# Shaping an antibody interface against a glycosyl hydrolase domain

The target is a bacterial glycosyl hydrolase family 31 C-terminal domain-containing protein, possibly just one domain of it: MICSLDFYFPGQGFESVNNQFMLGETILVAPVDKKESSRTVVLPKGKWLADDGKIYKGGKTYNMEVPLNRLPYFVLVK

The starting binder is an antibody Fv: VH: EVQLQQSGAELARPGASVKLSCKASGYTFTDYVMQWVKQRPGQGLEWIGAIIPENGNARYIQNFKGKATLTADKSSSTAYMQLSSLASEDSAVYYCARLSRLEDGGIELYWGQGTSVTVSS VL: DIVMTQSPASLSMAIGEKVTIRCITSTDIYRRLNWYQQKPGEPPKLLISEATILAPGVPSRFSSSGYGTDFVFTIENMLSEDVADYYCLQHLGMPLTFGGGTKLEIK

Predicted complex (target, then binder):
């Protein structure tokens, strides 16, 4: 089930985030819809394991390198 | 440059324990999950588990619960795997590995050189 | 756990022949599949990432195709240096899982 960030993380200022989505409660997907090699990614509070094995602290916005061959996703972990 | 340097070969008797190390360099050790993989002689690759070095949280495939214990030392950027109650089926090469991004955007599993463990009676 | 079914388990080929190895997954893994070559005493070496992308320095006689659950790896014009074990790996999620491997030999 694909939902907005605000659906799973209400009241945290995500109401206008429209380029990132949740697959269920634990998977955040940040697809590239432009030809740019980087994008910003908003991670809600928590700890997130990325598709490339990197662990991110949530509650932050990151500028990430997203080459054409990468589909960024993040799994909420403890 | 990412490097995963594993400890040297181990020869052990049945029932003993060994502790294998994997020293990481060329990246921020606490930013990446460390994976461990087993390969018996002439056989395929088997995932053992993974550890989050920042907090020490580890996961294991069922077959290795109670057999393998994963730890990490942040100050030395070193991951460890202890194998307990060694038996002949534990004779294998053990790899540490990390997911990594290639220049073209692809994702690979970057491997250490492996540590051979031989259990002999 | 995502089950990886790799076939054949072994294969004997003459120099110059086409090698075909398949990897079938128990669930949709999109393009999150890599192919590795392993020679004795060495860790696995990446040949192909993301189902189709040739790793740097890998000869163009290696290729792969597939998406979802069915993946095919090909060596055009086998050479003696291609004698090795070959594995598919899914990296969609943990546990990371591997195909059972294919031992490639010269006939």
């Amino acid at each position: 089930m694909i939902c907005s960030l605000d659906f799973y993380f209400p009241g945290q200022g995500f109401e206008s985030v429209n380029n990132q989505f949740m697959l269920g409660e634990t998977i955040l997907v940040a697809p590239v819809d432009k030809k740019e090699s980087s994008r910003t990614v908003v991670l809600p509070k928590g700890k997130w394991l990325a598709d490339d094995g990197k662990i991110y602290k949530g509650g932050k916005t990151y500028n990430m390198e997203v080459p054409l061959n990468r589909l960024p996703y993040f799994v909420l972990v403890k | 440059e990412v490097q995963l340097q594993q400890s040297g070969a181990e020869l052990a008797r049945p029932g003993a324990s060994v502790k294998l190390s994997c020293k990481a360099s060329g990246y921020t050790f606490t930013d990446y999950v460390m994976q461990w993989v087993k390969q018996r002689p002439g056989q395929g690759l088997e995932w053992i588990g993974a550890i989050i070095p920042e907090n020490g949280n580890a996961r294991y495939i069922q077959n290795f619960k109670g057999k393998a214990t994963l730890t990490a030392d942040k100050s030395s950027s070193t991951a460890y795997m202890q194998l307990s109650s060694l038996a002949s089926e534990d004779s294998a090469v053990y790899y540490c590995a990390r997911l990594s991004r290639l220049e073209d955007g692809g994702i690979e599993l970057y491997w250490g050189q492996g540590t051979s463990v031989t259990v002999s009676s | 756990d995502i089950v990886m079914t790799q076939s054949p388990a072994s294969l004997s080929m003459a120099i110059g022949e086409k090698v075909t190895i398949r990897c079938i997954t128990s669930t949709d893994i999109y393009r999150r599949l890599n192919w590795y070559q392993q020679k004795p005493g060495e860790p696995p070496k990446l040949l192909i990432s993301e189902a189709t992308i040739l790793a740097p320095g890998v000869p163009s006689r290696f290729s792969s195709s597939g998406y979802g659950t069915d993946f095919v790896f090909t060596i055009e014009n086998m050479l003696s240096e291609d004698v090795a074990d070959y594995y598919c790996l899914q990296h969609l999620g943990m546990p990371l899982t591997f195909g059972g491997g294919t031992k490639l030999e010269i006939k």

The site includes target strand residues Leu23, Ile27, Lys47, Leu49, Ala50, Gly53, Lys54, Ile55, Tyr73, Val75, Val77 and Lys78, and loop residues Asp51, Asp52, Pro67, Asn69, Arg70 and Leu71. Binder residues are labelled heavy or light and numbered sequentially along each chain. All structures and binding changes here are computed, with none measured in the lab.

## Across the binding loops

The first variant combines heavy Asp31→Asn, heavy Gly105→Val and light Glu50→Arg, and its predicted effect is negative. Neither it nor the starting design docks convincingly, so contacts offer no explanation.

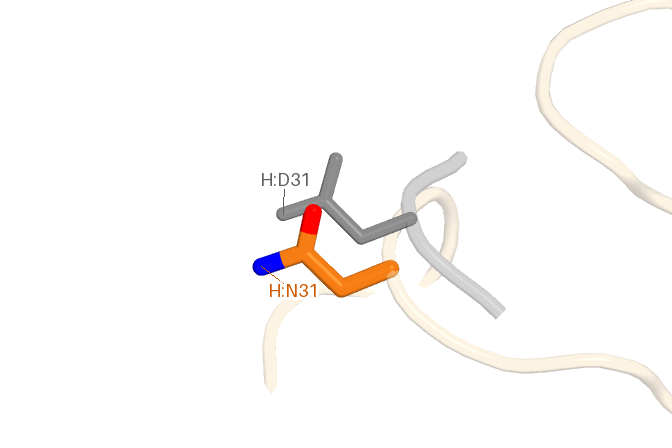
Heavy Asp31→Asn, with the old binder laid onto the new pose and no target residue near enough to draw; close-ups show old side chains gray, new ones orange and target residues blue. These views use one predicted model apiece and draw its polar contacts as dashes; the text counts only contacts that most of the models share.

Heavy Asn57→Gly with heavy Arg101→Lys also has a negative predicted effect. One substitution removes a side chain and the other preserves a positive charge, but the placement remains uncertain.

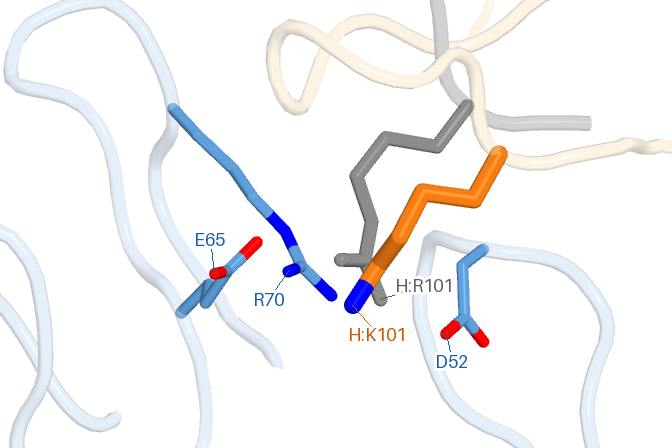
Heavy Arg101→Lys with target Asp52, Glu65 and Arg70.

For heavy Leu99→Asn with light Met94→Leu, the prediction is negative. Position 99 turns polar while 94 stays hydrophobic, again without a reliable pose to interpret.

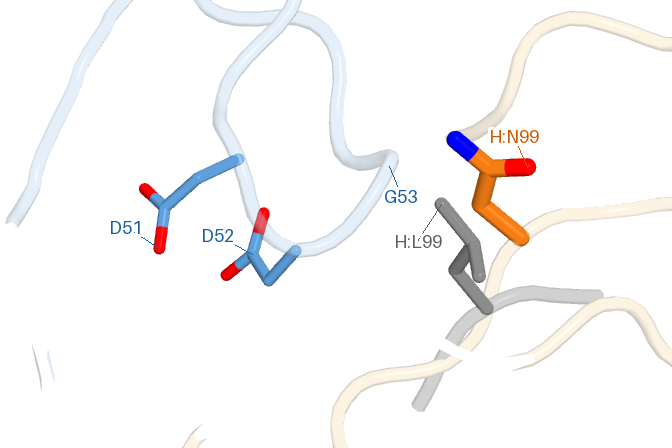
Heavy Leu99→Asn with target Asp51, Asp52 and Gly53.

Heavy Asp104→Ala and heavy Gly106→Ile together give a negative predicted effect. CDR-H3 becomes more hydrophobic but finds no settled placement, and the starting design remains the running best.

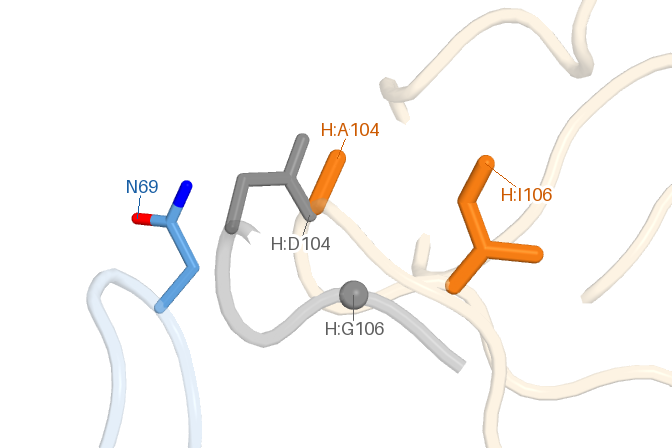
Heavy Asp104→Ala and Gly106→Ile with target Asn69.

## Around target Leu49, Ile55 and Tyr73

With heavy Val33→Leu, heavy Asn57→Asp and light Met94→Leu, the predicted effect is strongly positive. A well-defined pose appears. Heavy Leu33 rests against target Leu49 and Ile55 and forms a backbone-to-backbone hydrogen bond with target Gly53. Light Leu94 meets target Leu49 and Val75, while heavy Asp57 has no lasting contact.

The leucines plausibly shield a hydrophobic patch from water, though neither can take sole credit, and light Leu94 was not enough alongside heavy Asn99. All three substitutions enter the running best.

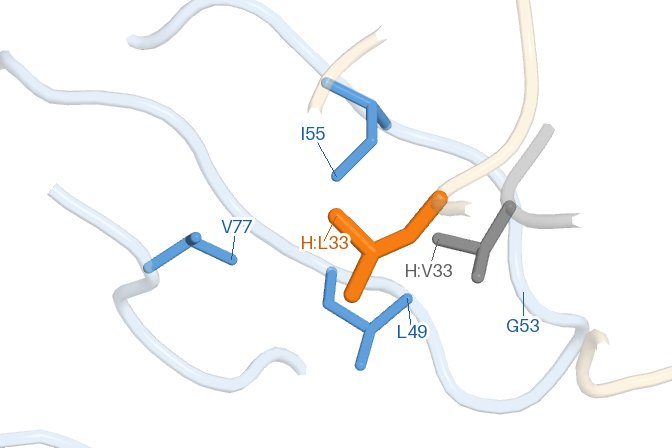
Heavy Val33→Leu with target Leu49, Gly53, Ile55 and Val77.

Heavy Ile52→Trp with heavy Leu99→Ser produces a large negative predicted effect, and the defined pose is lost. Heavy Ile52 had fitted against target Lys47 and Ile55, where tryptophan may be too bulky. Heavy Leu99 had only grazed target Leu49 and the Asp51–Gly53 turn, but its replacement could also matter.

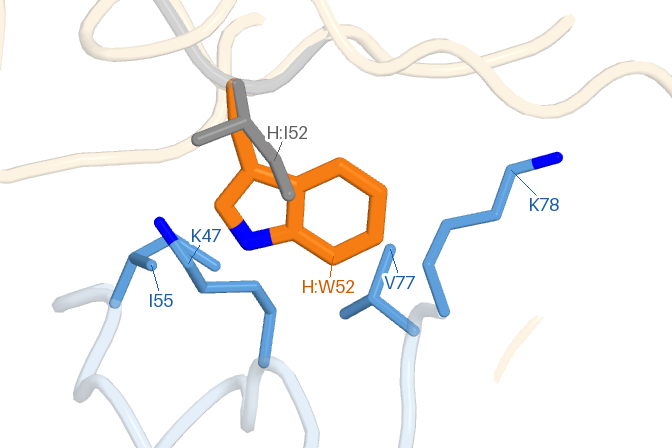
Heavy Ile52→Trp, laid onto the earlier pose, with target Lys47, Ile55, Val77 and Lys78.

The predicted effect of heavy Ser100→Met with light Arg32→Lys is positive. Heavy Met100 merely brushes target Asp52, as serine did. Light Lys32 keeps arginine's packing against target Tyr73 but loses its hydrogen bond to the target Leu71 backbone, and heavy Ile107 gains contact with target Asp52. These shifts do not clearly explain the improvement. Both substitutions are carried forward.

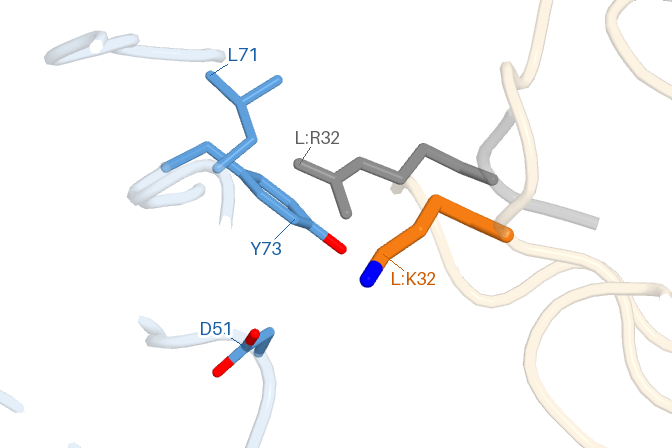
Light Arg32→Lys with target Asp51, Leu71 and Tyr73.

## The polar edge from target Lys47 to Lys54

Heavy Tyr32→Gln with light Tyr30→Phe is strongly negative in the prediction. In CDR-H1, tyrosine lay across target Gly53 and Lys54. Glutamine keeps the Gly53 contact and hydrogen-bonds to the target Asp52 backbone, but lets go of Lys54. Light Phe30 fails to retain tyrosine's contact with target Leu23, and heavy Ile107 leaves target Asp51. The new hydrogen bond apparently cannot repay the lost packing.

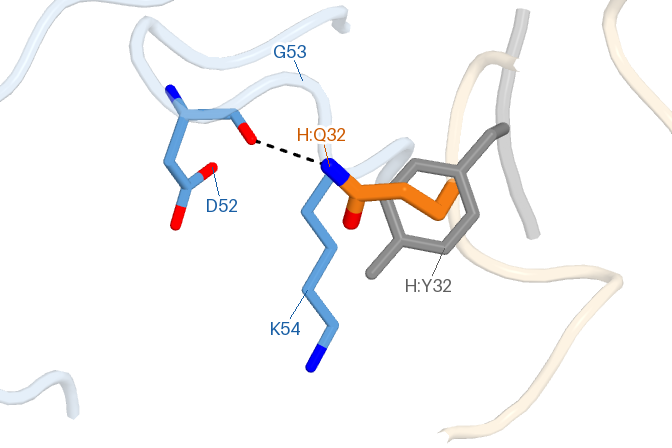
Heavy Tyr32→Gln with target Asp52, Gly53 and Lys54.

Combining heavy Asp31→Tyr, Glu54→Ile and Asn55→Trp likewise has a large negative predicted effect. Heavy Asp31 had contacted target Lys54 and the target Ile55 backbone. Heavy Glu54 had formed a salt bridge with target Lys47, which heavy Asn55 just touched. No reliable pose survives, perhaps because bulky, uncharged groups replace acids beside lysines.

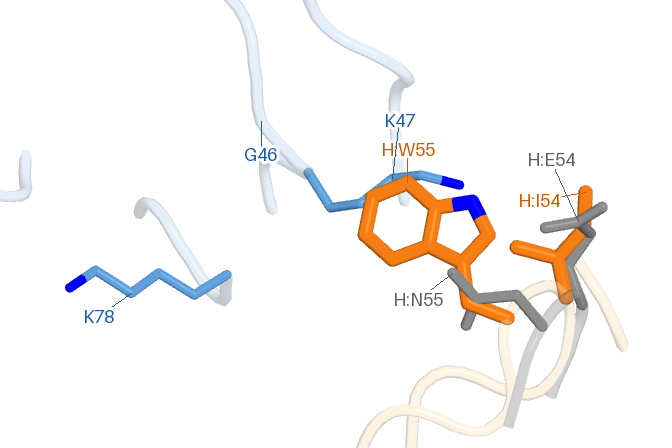
Heavy Asn55→Trp and Glu54→Ile, laid onto the earlier pose, with target Gly46, Lys47 and Lys78.

Heavy Asn55→Asp, Ala58→Thr and Ile107→Thr bring a positive predicted effect. Heavy Asp55 turns a glancing contact into a salt bridge with target Lys47, and heavy Asp57 now pairs with that lysine too. Heavy Thr58 bonds through its backbone to target Lys78, where alanine had no steady partner. Heavy Thr107 trades packing against target Asp51 and Asp52 for a hydrogen bond to the Asp51 backbone.

Elsewhere, heavy Arg98 gains a hydrogen bond to the target Asp52 backbone and heavy Leu99 settles against target Leu49, while light Arg31 loses its bond to the target Asn69 backbone. Better polar matching is a likely explanation, and this variant becomes the running best.

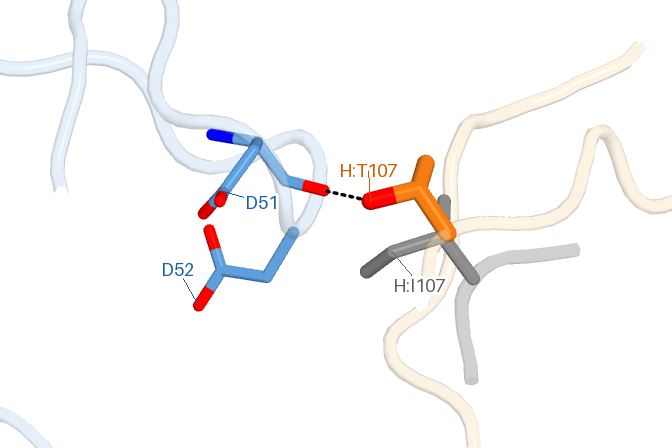
Heavy Ile107→Thr with target Asp51 and Asp52.

## CDR-L3 and the neighbouring heavy loops

For heavy Glu103→Gly with light Leu92→Met, the predicted effect is neutral. Neither residue at heavy 103 holds a steady contact. Light Met92 keeps leucine's packing against target Ile27 and exchanges packing against target Tyr73 for a backbone hydrogen bond, while light His91 loses its own bond to that tyrosine. It looks like an even trade, and the running best stands.

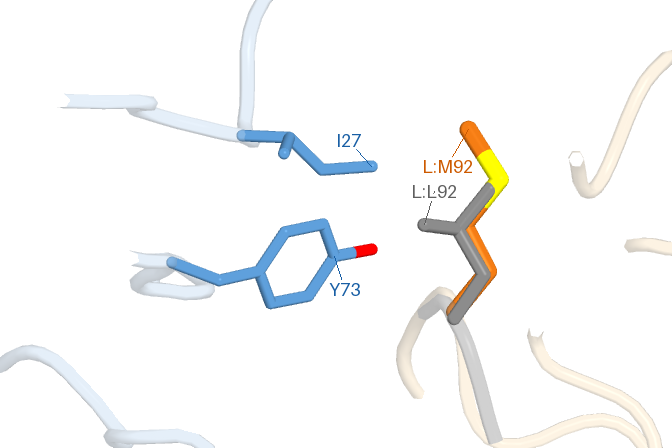
Light Leu92→Met with target Ile27 and Tyr73.

Heavy Ile52→Tyr, Asp55→Ser and Gly105→Ala have a sharply negative predicted effect, leaving no dependable pose. An aromatic ring again replaces the isoleucine beside target Lys47 and Ile55, and serine cannot preserve the salt bridge to Lys47. Heavy Gly105 had only skimmed target Arg70. Crowding and lost charge pairing are both reasonable suspects.

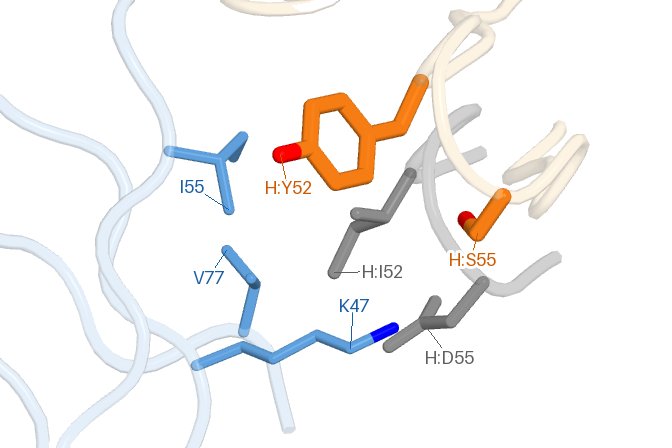
Heavy Ile52→Tyr and Asp55→Ser with target Lys47, Ile55 and Val77.

Heavy Leu99→Arg, Met100→Ser and Thr107→Ile leave predicted binding about the same, and are not retained. Heavy Arg99 keeps the target Leu49 contact, extends along Asp51–Gly53, and hydrogen-bonds to target Tyr73 and the Ala50 backbone. Heavy 100 still just brushes target Asp52, and heavy 107 reverts from bonding with target Asp51 to packing against it. Heavy Glu103 gains a backbone bond to target Asn69.

Against these gains, heavy Arg98 loses its bond to target Asp52, heavy Asp31 loses packing against target Lys54, and light Leu92 against target Tyr73. More contacts at one position need not improve the whole interface.

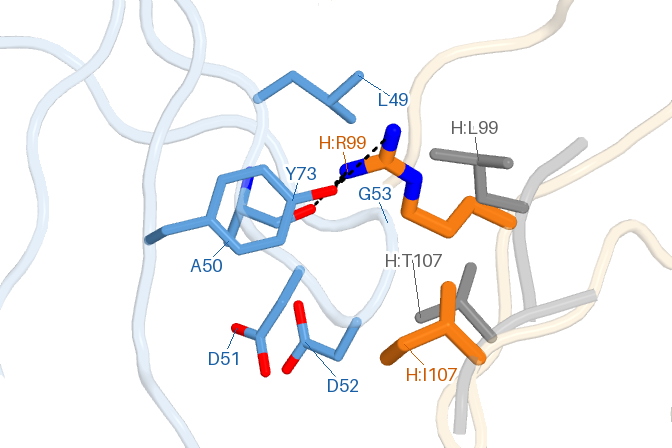
Heavy Leu99→Arg and Thr107→Ile with target Leu49, Ala50, Asp51, Asp52, Gly53 and Tyr73.

The prediction for heavy Leu99→Tyr with Arg101→Phe is negative. Heavy Tyr99 adds target Asp51 and Gly53 to its Leu49 contact. Heavy Phe101 still lies against target Asp52 and Arg70, removing a close approach of positive charges but also a salt bridge to target Asp51. Once more heavy Glu103 gains its bond, heavy Arg98 loses its own, and light Leu92 slips off target Tyr73. Aromatic rings may serve this acidic turn less well than polar partners do.

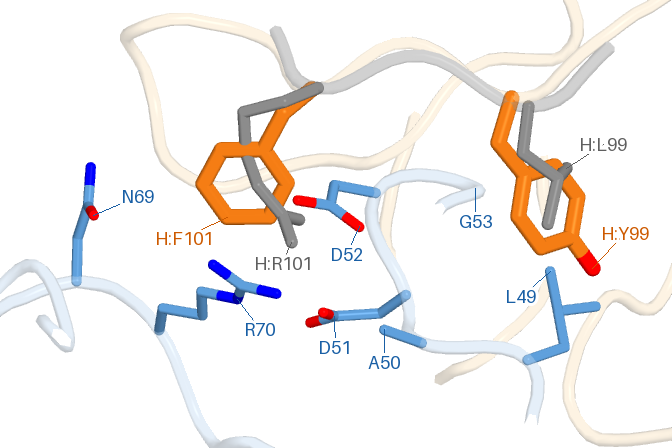
Heavy Leu99→Tyr and Arg101→Phe with target Leu49, Asp51, Asp52, Gly53 and Arg70.

## The target's last strand and the flanking loops

Heavy Arg59→Trp with light Leu92→Arg gives a positive predicted effect. Heavy Arg59 had hydrogen-bonded to the target Leu76 backbone. Tryptophan bonds to the target Val77 backbone instead and packs against Val77 and Lys78. Light Arg92 behaves as methionine did, retaining target Ile27 and taking over light His91's backbone bond to target Tyr73.

Heavy Asp57 gains a salt bridge to target Lys78, light Leu94 reaches target Val77, and heavy Glu103 bonds to target Asn69. Heavy Ile52 loses contact with target Lys47, and heavy Arg101 loses its salt bridge. Fuller coverage of the last strand may account for the gain, although neither substitution is isolated. Both join the running best.

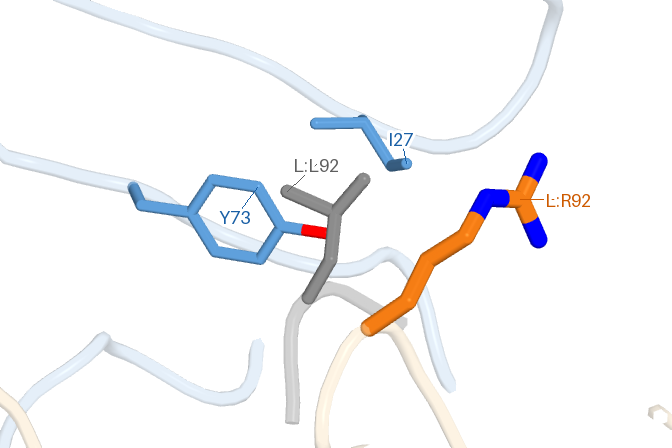
Light Leu92→Arg with target Ile27 and Tyr73.

With heavy Asp31→Pro and light Gly93→Tyr, the predicted effect is negative. Proline preserves the packing against target Lys54 and the backbone bond with target Ile55, but cannot keep aspartate's salt bridge to Lys54. Light Tyr93 meets target Ile27, whereas glycine grazed target Val75, and heavy Arg101 regains its salt bridge to target Asp51. Losing the acid or stiffening the loops may outweigh these gains.

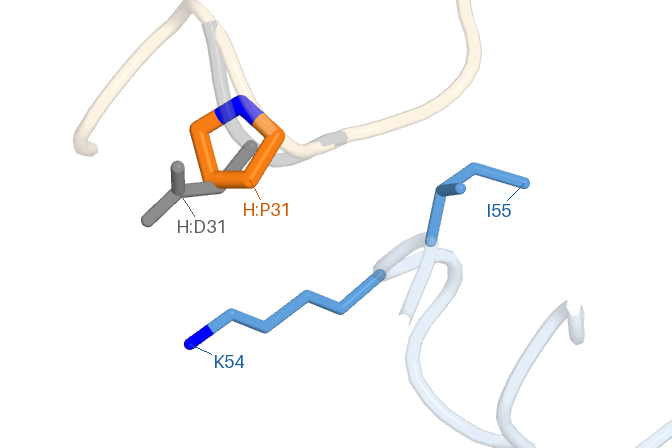
Heavy Asp31→Pro with target Lys54 and Ile55.

## The whole interface

The overall best is the variant that introduced heavy Trp59 and light Arg92, with a confident modelled interface and far better predicted binding than the start. It also carries heavy Leu33, Asp55, Asp57, Thr58, Met100 and Thr107, and light Lys32 and Leu94.

Its sequence is: VH: EVQLQQSGAELARPGASVKLSCKASGYTFTDYLMQWVKQRPGQGLEWIGAIIPEDGDTWYIQNFKGKATLTADKSSSTAYMQLSSLASEDSAVYYCARLMRLEDGGTELYWGQGTSVTVSS VL: DIVMTQSPASLSMAIGEKVTIRCITSTDIYRKLNWYQQKPGEPPKLLISEATILAPGVPSRFSSSGYGTDFVFTIENMLSEDVADYYCLQHRGLPLTFGGGTKLEIK

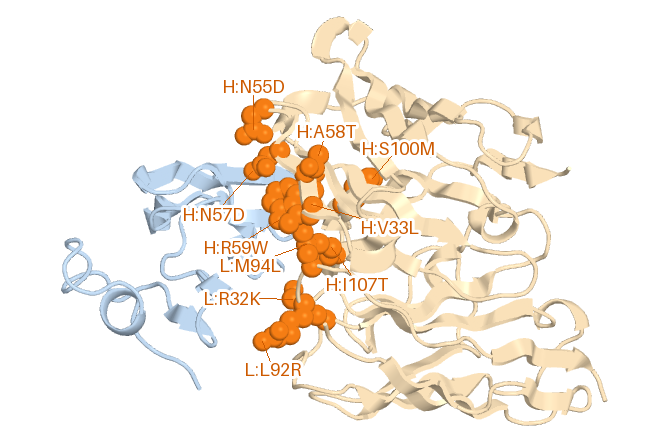
The final complex, with the target pale blue, the binder pale orange and side chains that differ from the start as orange spheres.

Because substitutions came in groups, preferences at single positions are inferences. The predictions favor a hydrophobic centre, with leucines at heavy 33, heavy 99 and light 94 around target Leu49, heavy Ile52 against target Ile55, and heavy Trp59 over target Val77 and Lys78. Beside it they favor acids facing lysines: heavy Asp31 for target Lys54, heavy Asp55 for Lys47, and heavy Asp57 for Lys47 and Lys78.

The target's Asp51–Asp52 turn appears to suit hydrogen-bond donors to its backbone, such as heavy Arg98 and Thr107. Tyrosines at heavy 32 and light 30 supply packing against target Lys54 and Leu23 respectively, while light Lys32 rests on target Tyr73. Light 92 seems tolerant, with leucine, methionine and arginine all reaching target Ile27.

The predictions argue against aromatic bulk at heavy 52, small polar residues at heavy 99, replacing those two tyrosines together, and removing the acids that face the target's lysines.